# Nanobody variants against a putative Se/S carrier protein-like domain

The target is a putative Se/S carrier protein-like domain-containing protein, or possibly one domain of it.

Target sequence: MKKEYVLAFSSFYKASYAQEKLAEHGMRAAVRKLPPELMKSCGYALYLVTSSIQSAADILEKNEIDFRGAYEIGDTGGKNVYRRVL

The binder is a 120-residue nanobody, starting from this sequence: QVQLQESGGGLVQPGGSLRLSCAASGFTISKAFMSWVRQAPGEGREWVSSIIGPRGTTYYADSVKGRFTIARDNVKNTLYLLMDSLKSDDTAVYYCARIEFRGRNIHISWGQGTQVTVSS

Predicted structure:
């Protein structure tokens, strides 16, 4: 079952590079600014819909792309909630 | 040796257009992570636009979206920035940059920059 995730990155360059590497493996993602709920400082997000967030993480690790965390996006009362899963 | 040579800057009136060029050597631009970054007097560097990888995915800063277009000519190994509807806020030195991922670190190769001045 596919779920929506946010991967948090410290820079635009890392987020966009991650997007390219995931695309090489057939995983579609979008680069955006981190949602306000997840940041106390500047950062970039990769939004990803996948059945396996671990597969995405493995691809990034093989390509030596660090990310600060991965969050599953849920909805409670019409508001996004984020649960850290990595 | 990686080299980046910018050109095409100049003085232009508000609402005008310019095309910046960046001739690249020592690597193949079509597979690279290429960016334009600008620096106004007395300010830090501001990312403007990127074009990434063989697919040529493009990204733009909100301040330039809809007015600037990043492009590349893979035969001439040259990066372009097409700037339309220029404003005084666009006045800056514009740098061509290649972004490399060396392990977990980022290395940026910079050109020498080209001055763009927008004034009436």
């Amino acid at each position: 079952m596919k779920k929506e995730y946010v991967l948090a990155f410290s820079s635009f360059y890392k987020a966009s590079y991650a997007q390219e590497k995931l695309a090489e493996h057939g995983m579609r993602a979008a680069v955006r600014k981190l949602p306000p709920e997840l940041m106390k400082s500047c950062g970039y997000a990769l939004y990803l819909v996948t059945s396996s967030i671990q597969s995405a993480a493995d691809i990034l690790e093989k390509n030596e792309i660090d990310f600060r965390g991965a969050y599953e996006i849920g909805d409670t009362g019409g508001k996004n909630v984020y649960r850290r899963v990595l | 040796q990686v080299q980046l040579q910018e050109s095409g800057g100049g003085l232009v009136q508000p609402g005008g257009s310019l095309r910046l060029s960046c001739a690249a050597s020592g690597f193949t631009i079509s597979k690279a992570f290429m960016s334009w970054v600008r620096q106004a007097p007395g300010e830090g560097r501001e990312w403007v636009s990127s074009i990434i990888g063989p697919r040529g995915t493009t990204y733009y800063a909100d301040s330039v979206k809809g007015r600037f277009t990043i492009a590349r000519d893979n035969v001439k190994n040259t990066l372009y920035l097409l700037m339309d509807s220029l404003k005084s806020d666009d006045t800056a030195v514009y740098y061509c940059a290649r972004i490399e991922f060396r392990g977990r670190n980022i290395h940026i190769s910079w050109g020498q920059g080209t001055q763009v001045t927008v004034s009436s």

The site is largely helical, taking in target residues F12, Y13, K14, S16, Y17, Q19 and E20, alongside an acidic loop bearing E64 and D66. Numbering runs sequentially along each chain, without an antibody scheme, and all edits are to the binder. Every structure and binding outcome here is computed, with no measurement behind it.

## 1. S35T/F101Y

Problem: Binder S35 in CDR1 grazes target Y13, while F101 in CDR3 rests against target Y13, K14 and Y17. What does S35T/F101Y do to affinity?

Solution: It lowers predicted affinity, so the start remains the working design. No reliable pose emerges. Either added group, methyl or hydroxyl, might crowd the interface, but their effects cannot be separated.

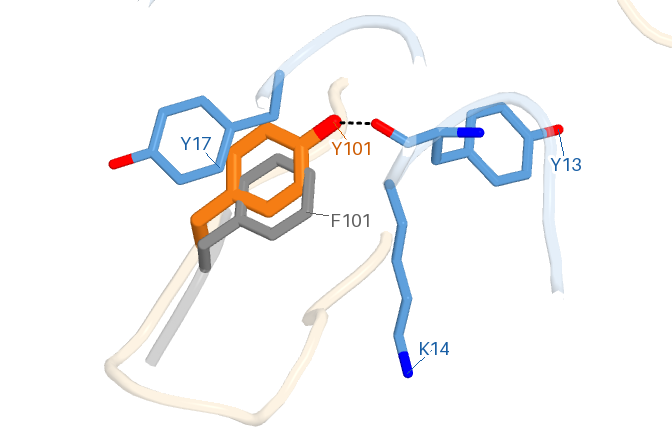
F101Y beside target Y13, K14 and Y17, with the old side chain gray, the new one orange and target residues blue. In every panel, a dashed line is a polar contact in that particular model; some don't hold up in repeat predictions, and the text doesn't count them.

## 2. F33L/Y59M

Problem: F33 in CDR1 touches target Y13 and S16. Y59 in CDR2 meets target F12, S16 and V31 and hydrogen-bonds to Q19. Is F33L/Y59M harmful or helpful?

Solution: Harmful, the prediction suggests, and the binder's placement is uncertain. Removing two aromatic rings may cost packing surface, though neither edit can be blamed alone.

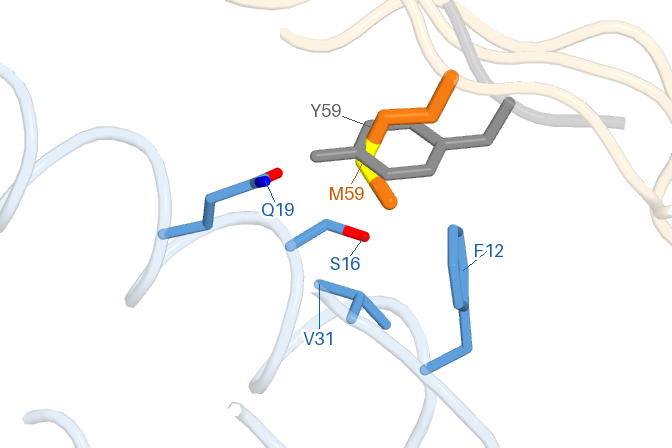
Y59M with target F12, S16, Q19 and V31.

## 3. I99F

Problem: I99 in CDR3 lies against target Y13. Would dropping I99F from the panel mean missing a better binder?

Solution: No, drop it; predicted binding declines. There is no dependable pose to inspect, but a rigid ring may fit poorly in isoleucine's space.

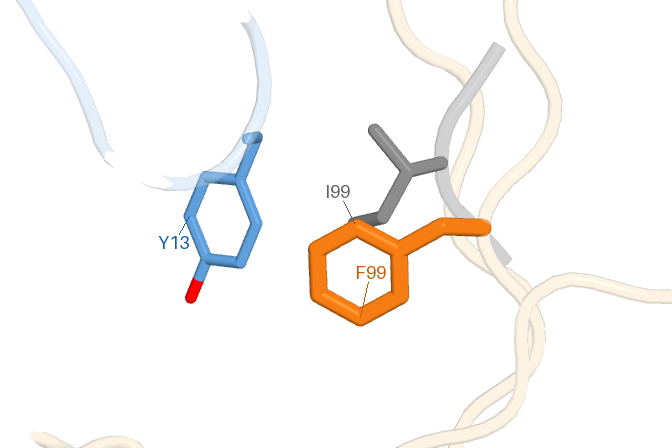
I99F next to target Y13.

## 4. I99L

Problem: Leucine matches the size of I99, which contacts target Y13. What does I99L do to affinity?

Solution: It lowers computed affinity and leaves the pose unresolved. Leucine is similarly hydrophobic but branches farther from the backbone, so shape probably matters here.

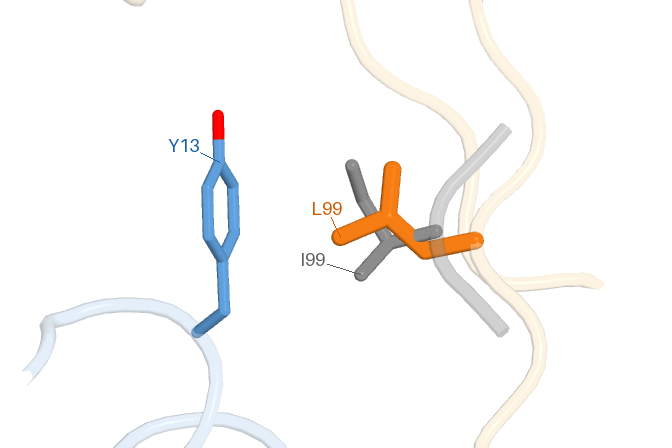
I99L beside target Y13.

## 5. F33N/I99N

Problem: Binder F33 and I99 both touch target Y13, and F33 also reaches target S16. Is F33N/I99N harmful or helpful?

Solution: Harmful, according to the prediction, which settles on no clear complex. Two small polar amides likely make a poor substitute for the hydrophobic surface against the target's tyrosine.

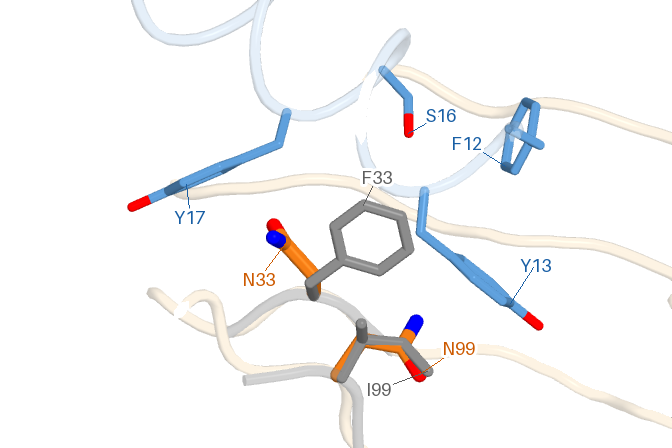
F33N/I99N laid onto the earlier design's pose, with target F12, Y13, S16 and Y17.

## 6. I99K

Problem: I99K puts a positive charge where isoleucine meets target Y13. Would skipping it mean missing a better binder?

Solution: No; modelled binding weakens, again without a trustworthy pose. Burying a charge may be costly, and lysine, like the other replacements, lacks isoleucine's shape.

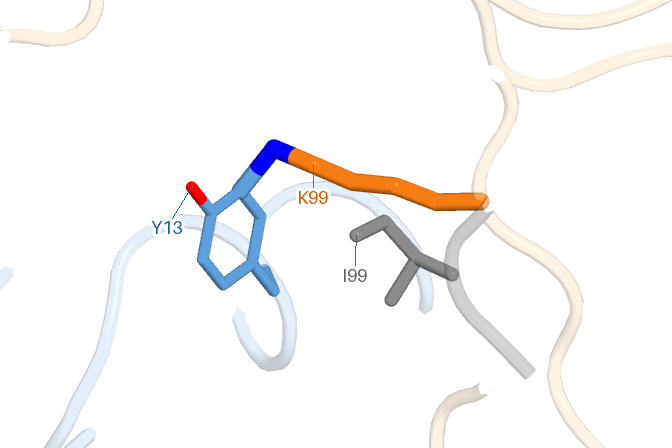
I99K with target Y13.

## 7. R104H

Problem: R104 in CDR3 forms salt bridges with target E61 and D66 and leans on E64 and D66. What does R104H do to affinity?

Solution: Nothing meaningful; predicted affinity holds steady, and the working design keeps arginine. Histidine still touches target E64 and D66 and hydrogen-bonds to D66. That bond may compensate, or the salt bridges may contribute little.

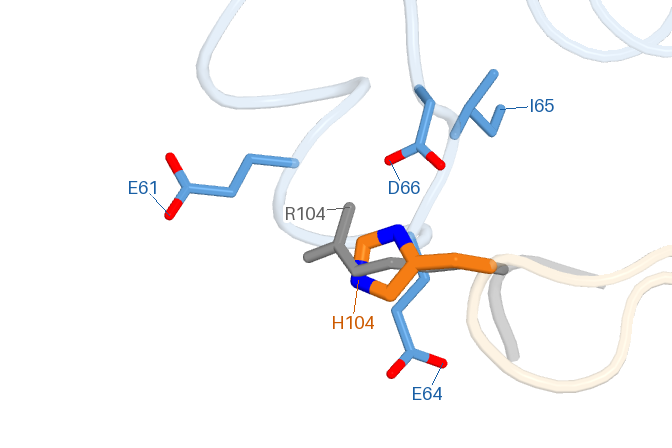
R104H among target E61, E64, I65 and D66.

## 8. F101I

Problem: The ring of F101 in CDR3 contacts target Y13, K14 and Y17. Is F101I harmful or helpful?

Solution: Helpful, by a large predicted margin, and this becomes the working design. Isoleucine keeps the same three partners. Elsewhere, binder F33 and I52 gain contact with target Y17, and binder R55 hydrogen-bonds to the backbone of target A23. Binder F33 leaves target S16, while binder S50 and Y59 leave target F12. The smaller side chain plausibly lets the whole nanobody seat differently along the helix.

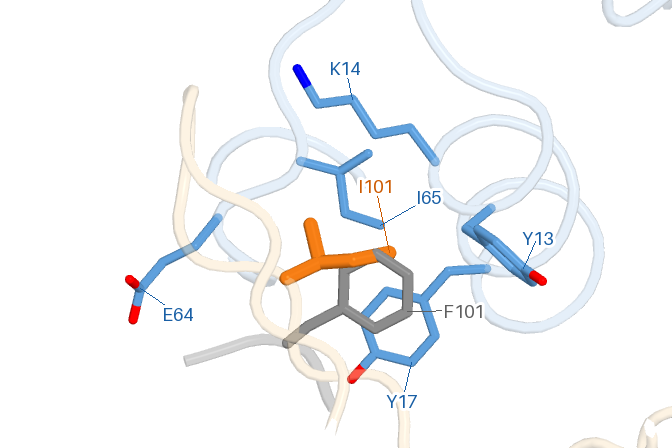
F101I with target Y13, K14, Y17, E64 and I65.

## 9. E100Q/H107F

Problem: Neither E100 nor H107, both in CDR3, touches the target consistently. Would dropping E100Q/H107F mean missing a better binder?

Solution: Yes, keep it; it is predicted to bind better, and both edits join the working design. Neither new residue makes a lasting contact, so contacts do not explain the gain. The pair might steady the loop or ease repulsion from the target's acidic residues.

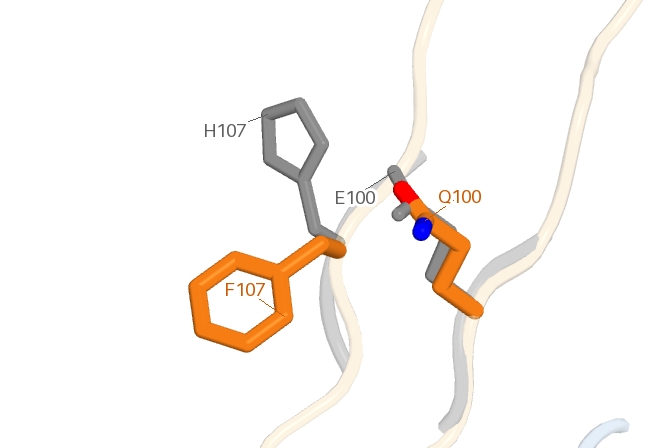
E100Q/H107F, with no target residue near enough to draw.

## 10. I29V/I106E

Problem: I29 in CDR1 has no regular target partner, while I106 in CDR3 rests on target K14. What does I29V/I106E do to affinity?

Solution: It sharply lowers predicted affinity, and no convincing pose remains. I106E is the likelier cause because it sits at the interface, but this pair alone cannot establish that.

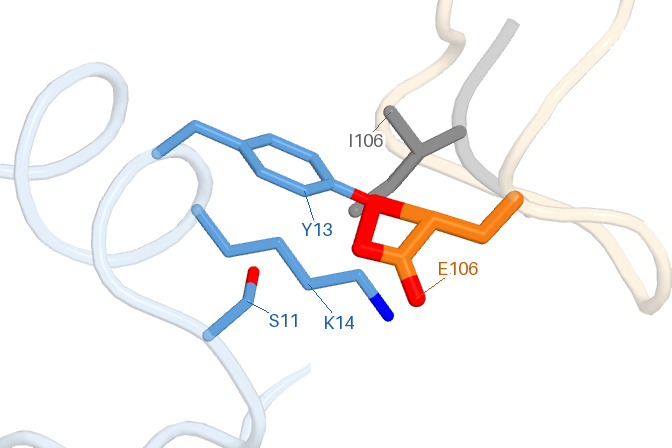
I106E near target S11, Y13 and K14.

## 11. I106E

Problem: Now only I106, the neighbor of target K14, changes. Is I106E harmful or helpful?

Solution: Very harmful in the prediction, even by itself. Glutamate might seem a natural partner for lysine, yet no reliable complex appears. Stripping water from a carboxylate may cost more than any charge pairing repays.

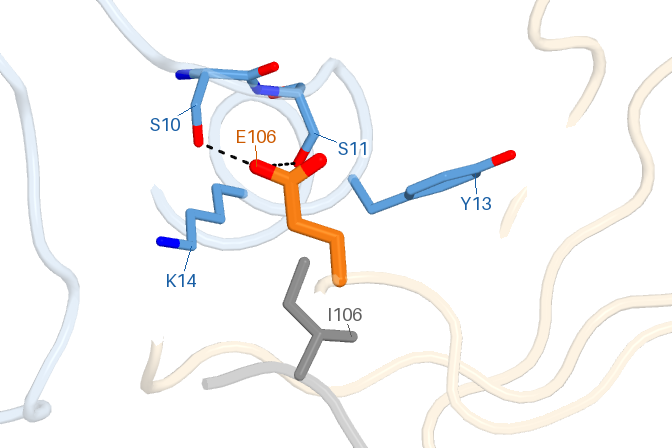
I106E with target S10, S11, Y13 and K14.

## 12. I106Q

Problem: I106Q replaces the isoleucine against target K14 with a neutral amide. Would omitting it mean missing a better binder?

Solution: No, it is expected to bind about the same, and isoleucine stays. Glutamine hydrogen-bonds to target S11 and touches Y13. Binder R55 also reaches target E24, and binder G103 gains a backbone hydrogen bond with target D66. Since glutamine resembles glutamate in shape, negative charge is probably what this position rejects.

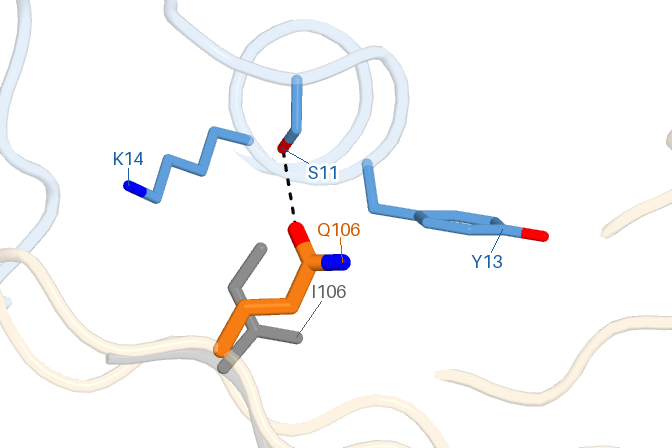
I106Q beside target S11, Y13 and K14.

## 13. K31T/I106E

Problem: K31 in CDR1 makes no sustained target contact, and I106 touches target K14. What does K31T/I106E do to affinity?

Solution: It greatly lowers computed affinity, leaving the pose uncertain. The result resembles I106E alone, so K31T offers no apparent rescue.

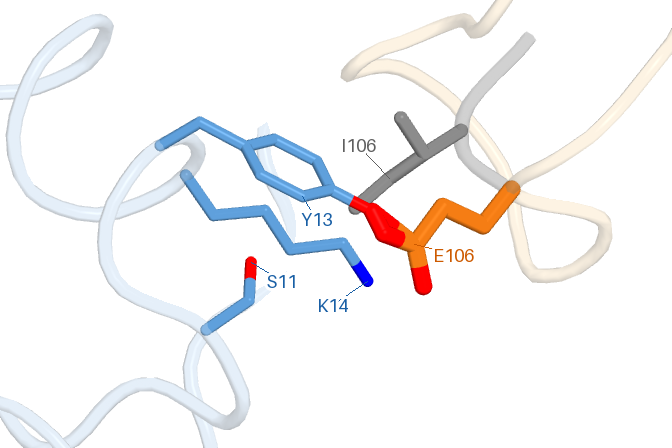
I106E alongside target S11, Y13 and K14.

## 14. Y59K

Problem: In the working design, Y59 of CDR2 now lies against target Q19 and hydrogen-bonds to E20. Is Y59K harmful or helpful?

Solution: Helpful, the prediction indicates, and the working design adopts it. Lysine contacts target S16 and hydrogen-bonds to Q19. Binder W47 gains packing with target Y13, binder R55 with target E20, and the backbones of binder G103 and target D66 form a hydrogen bond. A flexible, positive side chain may suit this polar, acidic stretch better than a ring.

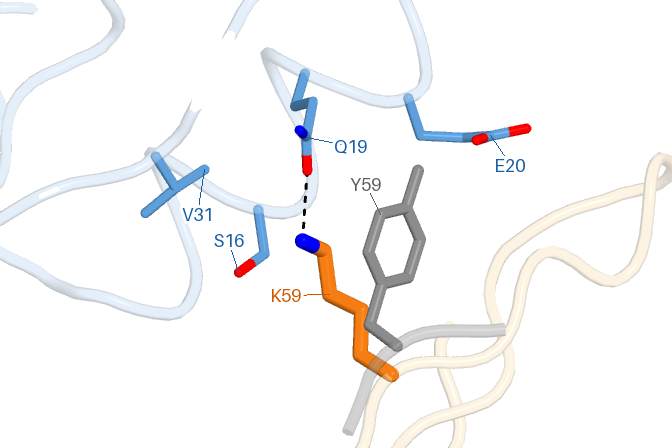
Y59K with target S16, Q19, E20 and V31.

## 15. I108Y

Problem: I108 in CDR3 only brushes target Y13. Would leaving out I108Y mean missing a better binder?

Solution: No, predicted binding is about the same, so the edit is not kept. Both the new tyrosine and binder I101 gain packing against target Y13, but binder G103 loses its backbone bond to target D66. These changes may cancel.

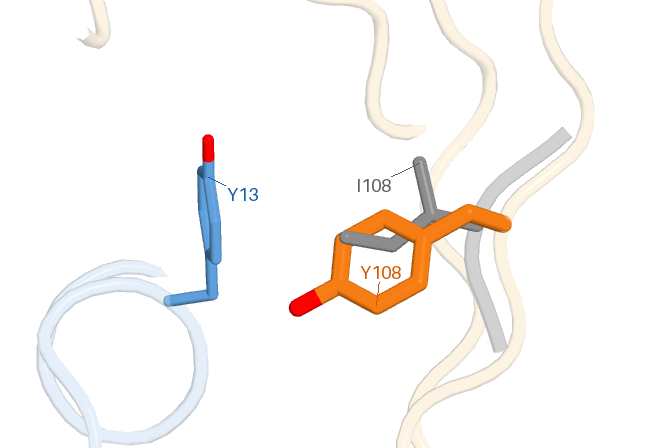
I108Y next to target Y13.

## 16. R55K

Problem: R55 in CDR2 lies against target E20 and A23, forming a salt bridge with the first and a hydrogen bond to the backbone of the second. What does R55K do to affinity?

Solution: It lowers predicted affinity, so arginine stays. Lysine touches only target E24. Binder F33 and I101 pick up target S16 and Y13 respectively, but binder I52 loses target Y17 and binder G103 loses its bond to target D66. Charge alone seems insufficient, probably because arginine's branched head can hold two partners at once.

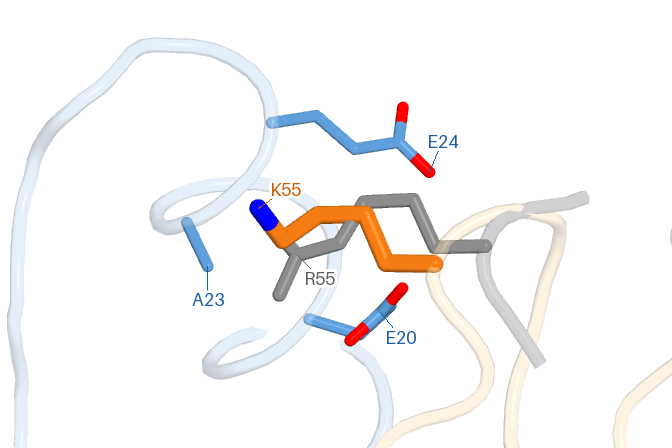
R55K with target E20, A23 and E24.

## What this target wants from a binder

The best of the series is design 14, which carries Y59K/E100Q/F101I/H107F. It is predicted to bind far better than the start, with a confidently modelled interface.

Final sequence: QVQLQESGGGLVQPGGSLRLSCAASGFTISKAFMSWVRQAPGEGREWVSSIIGPRGTTKYADSVKGRFTIARDNVKNTLYLLMDSLKSDDTAVYYCARIQIRGRNIFISWGQGTQVTVSS

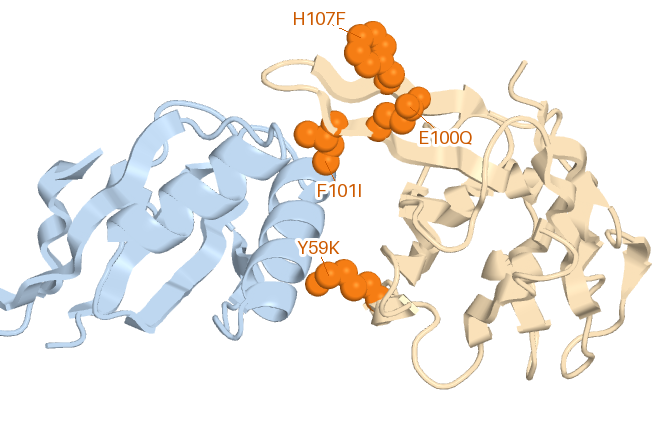
The whole final complex, with the target pale blue, the binder pale orange and side chains that differ from the start as orange spheres.

The predictions favor a closely fitted hydrophobic surface over target F12, Y13, K14 and Y17, supplied by binder F33, W47, I52, I99, I101 and I106. Isoleucine outranks phenylalanine at 101, and leucine, phenylalanine and lysine at 99. Farther along the helix, they favor polar partners: binder K59 for target Q19, and binder T57 and R55 for target E20.

At the target's acidic loop, binder G103 makes backbone hydrogen bonds with E64 and D66, and binder position 104 accepts arginine or histidine. Glutamine at 106 and tyrosine at 108 are tolerated without predicted gain, while Q100 and F107 are favored as a pair despite lacking steady contacts.

Above all, the predictions argue against glutamate at binder position 106. They also disfavor replacing I99 or exchanging R55 for lysine. Designs that alter F33 or carry S35T, Y59M or F101Y rank lower too, though those edits appear only in pairs and their separate effects remain unknown.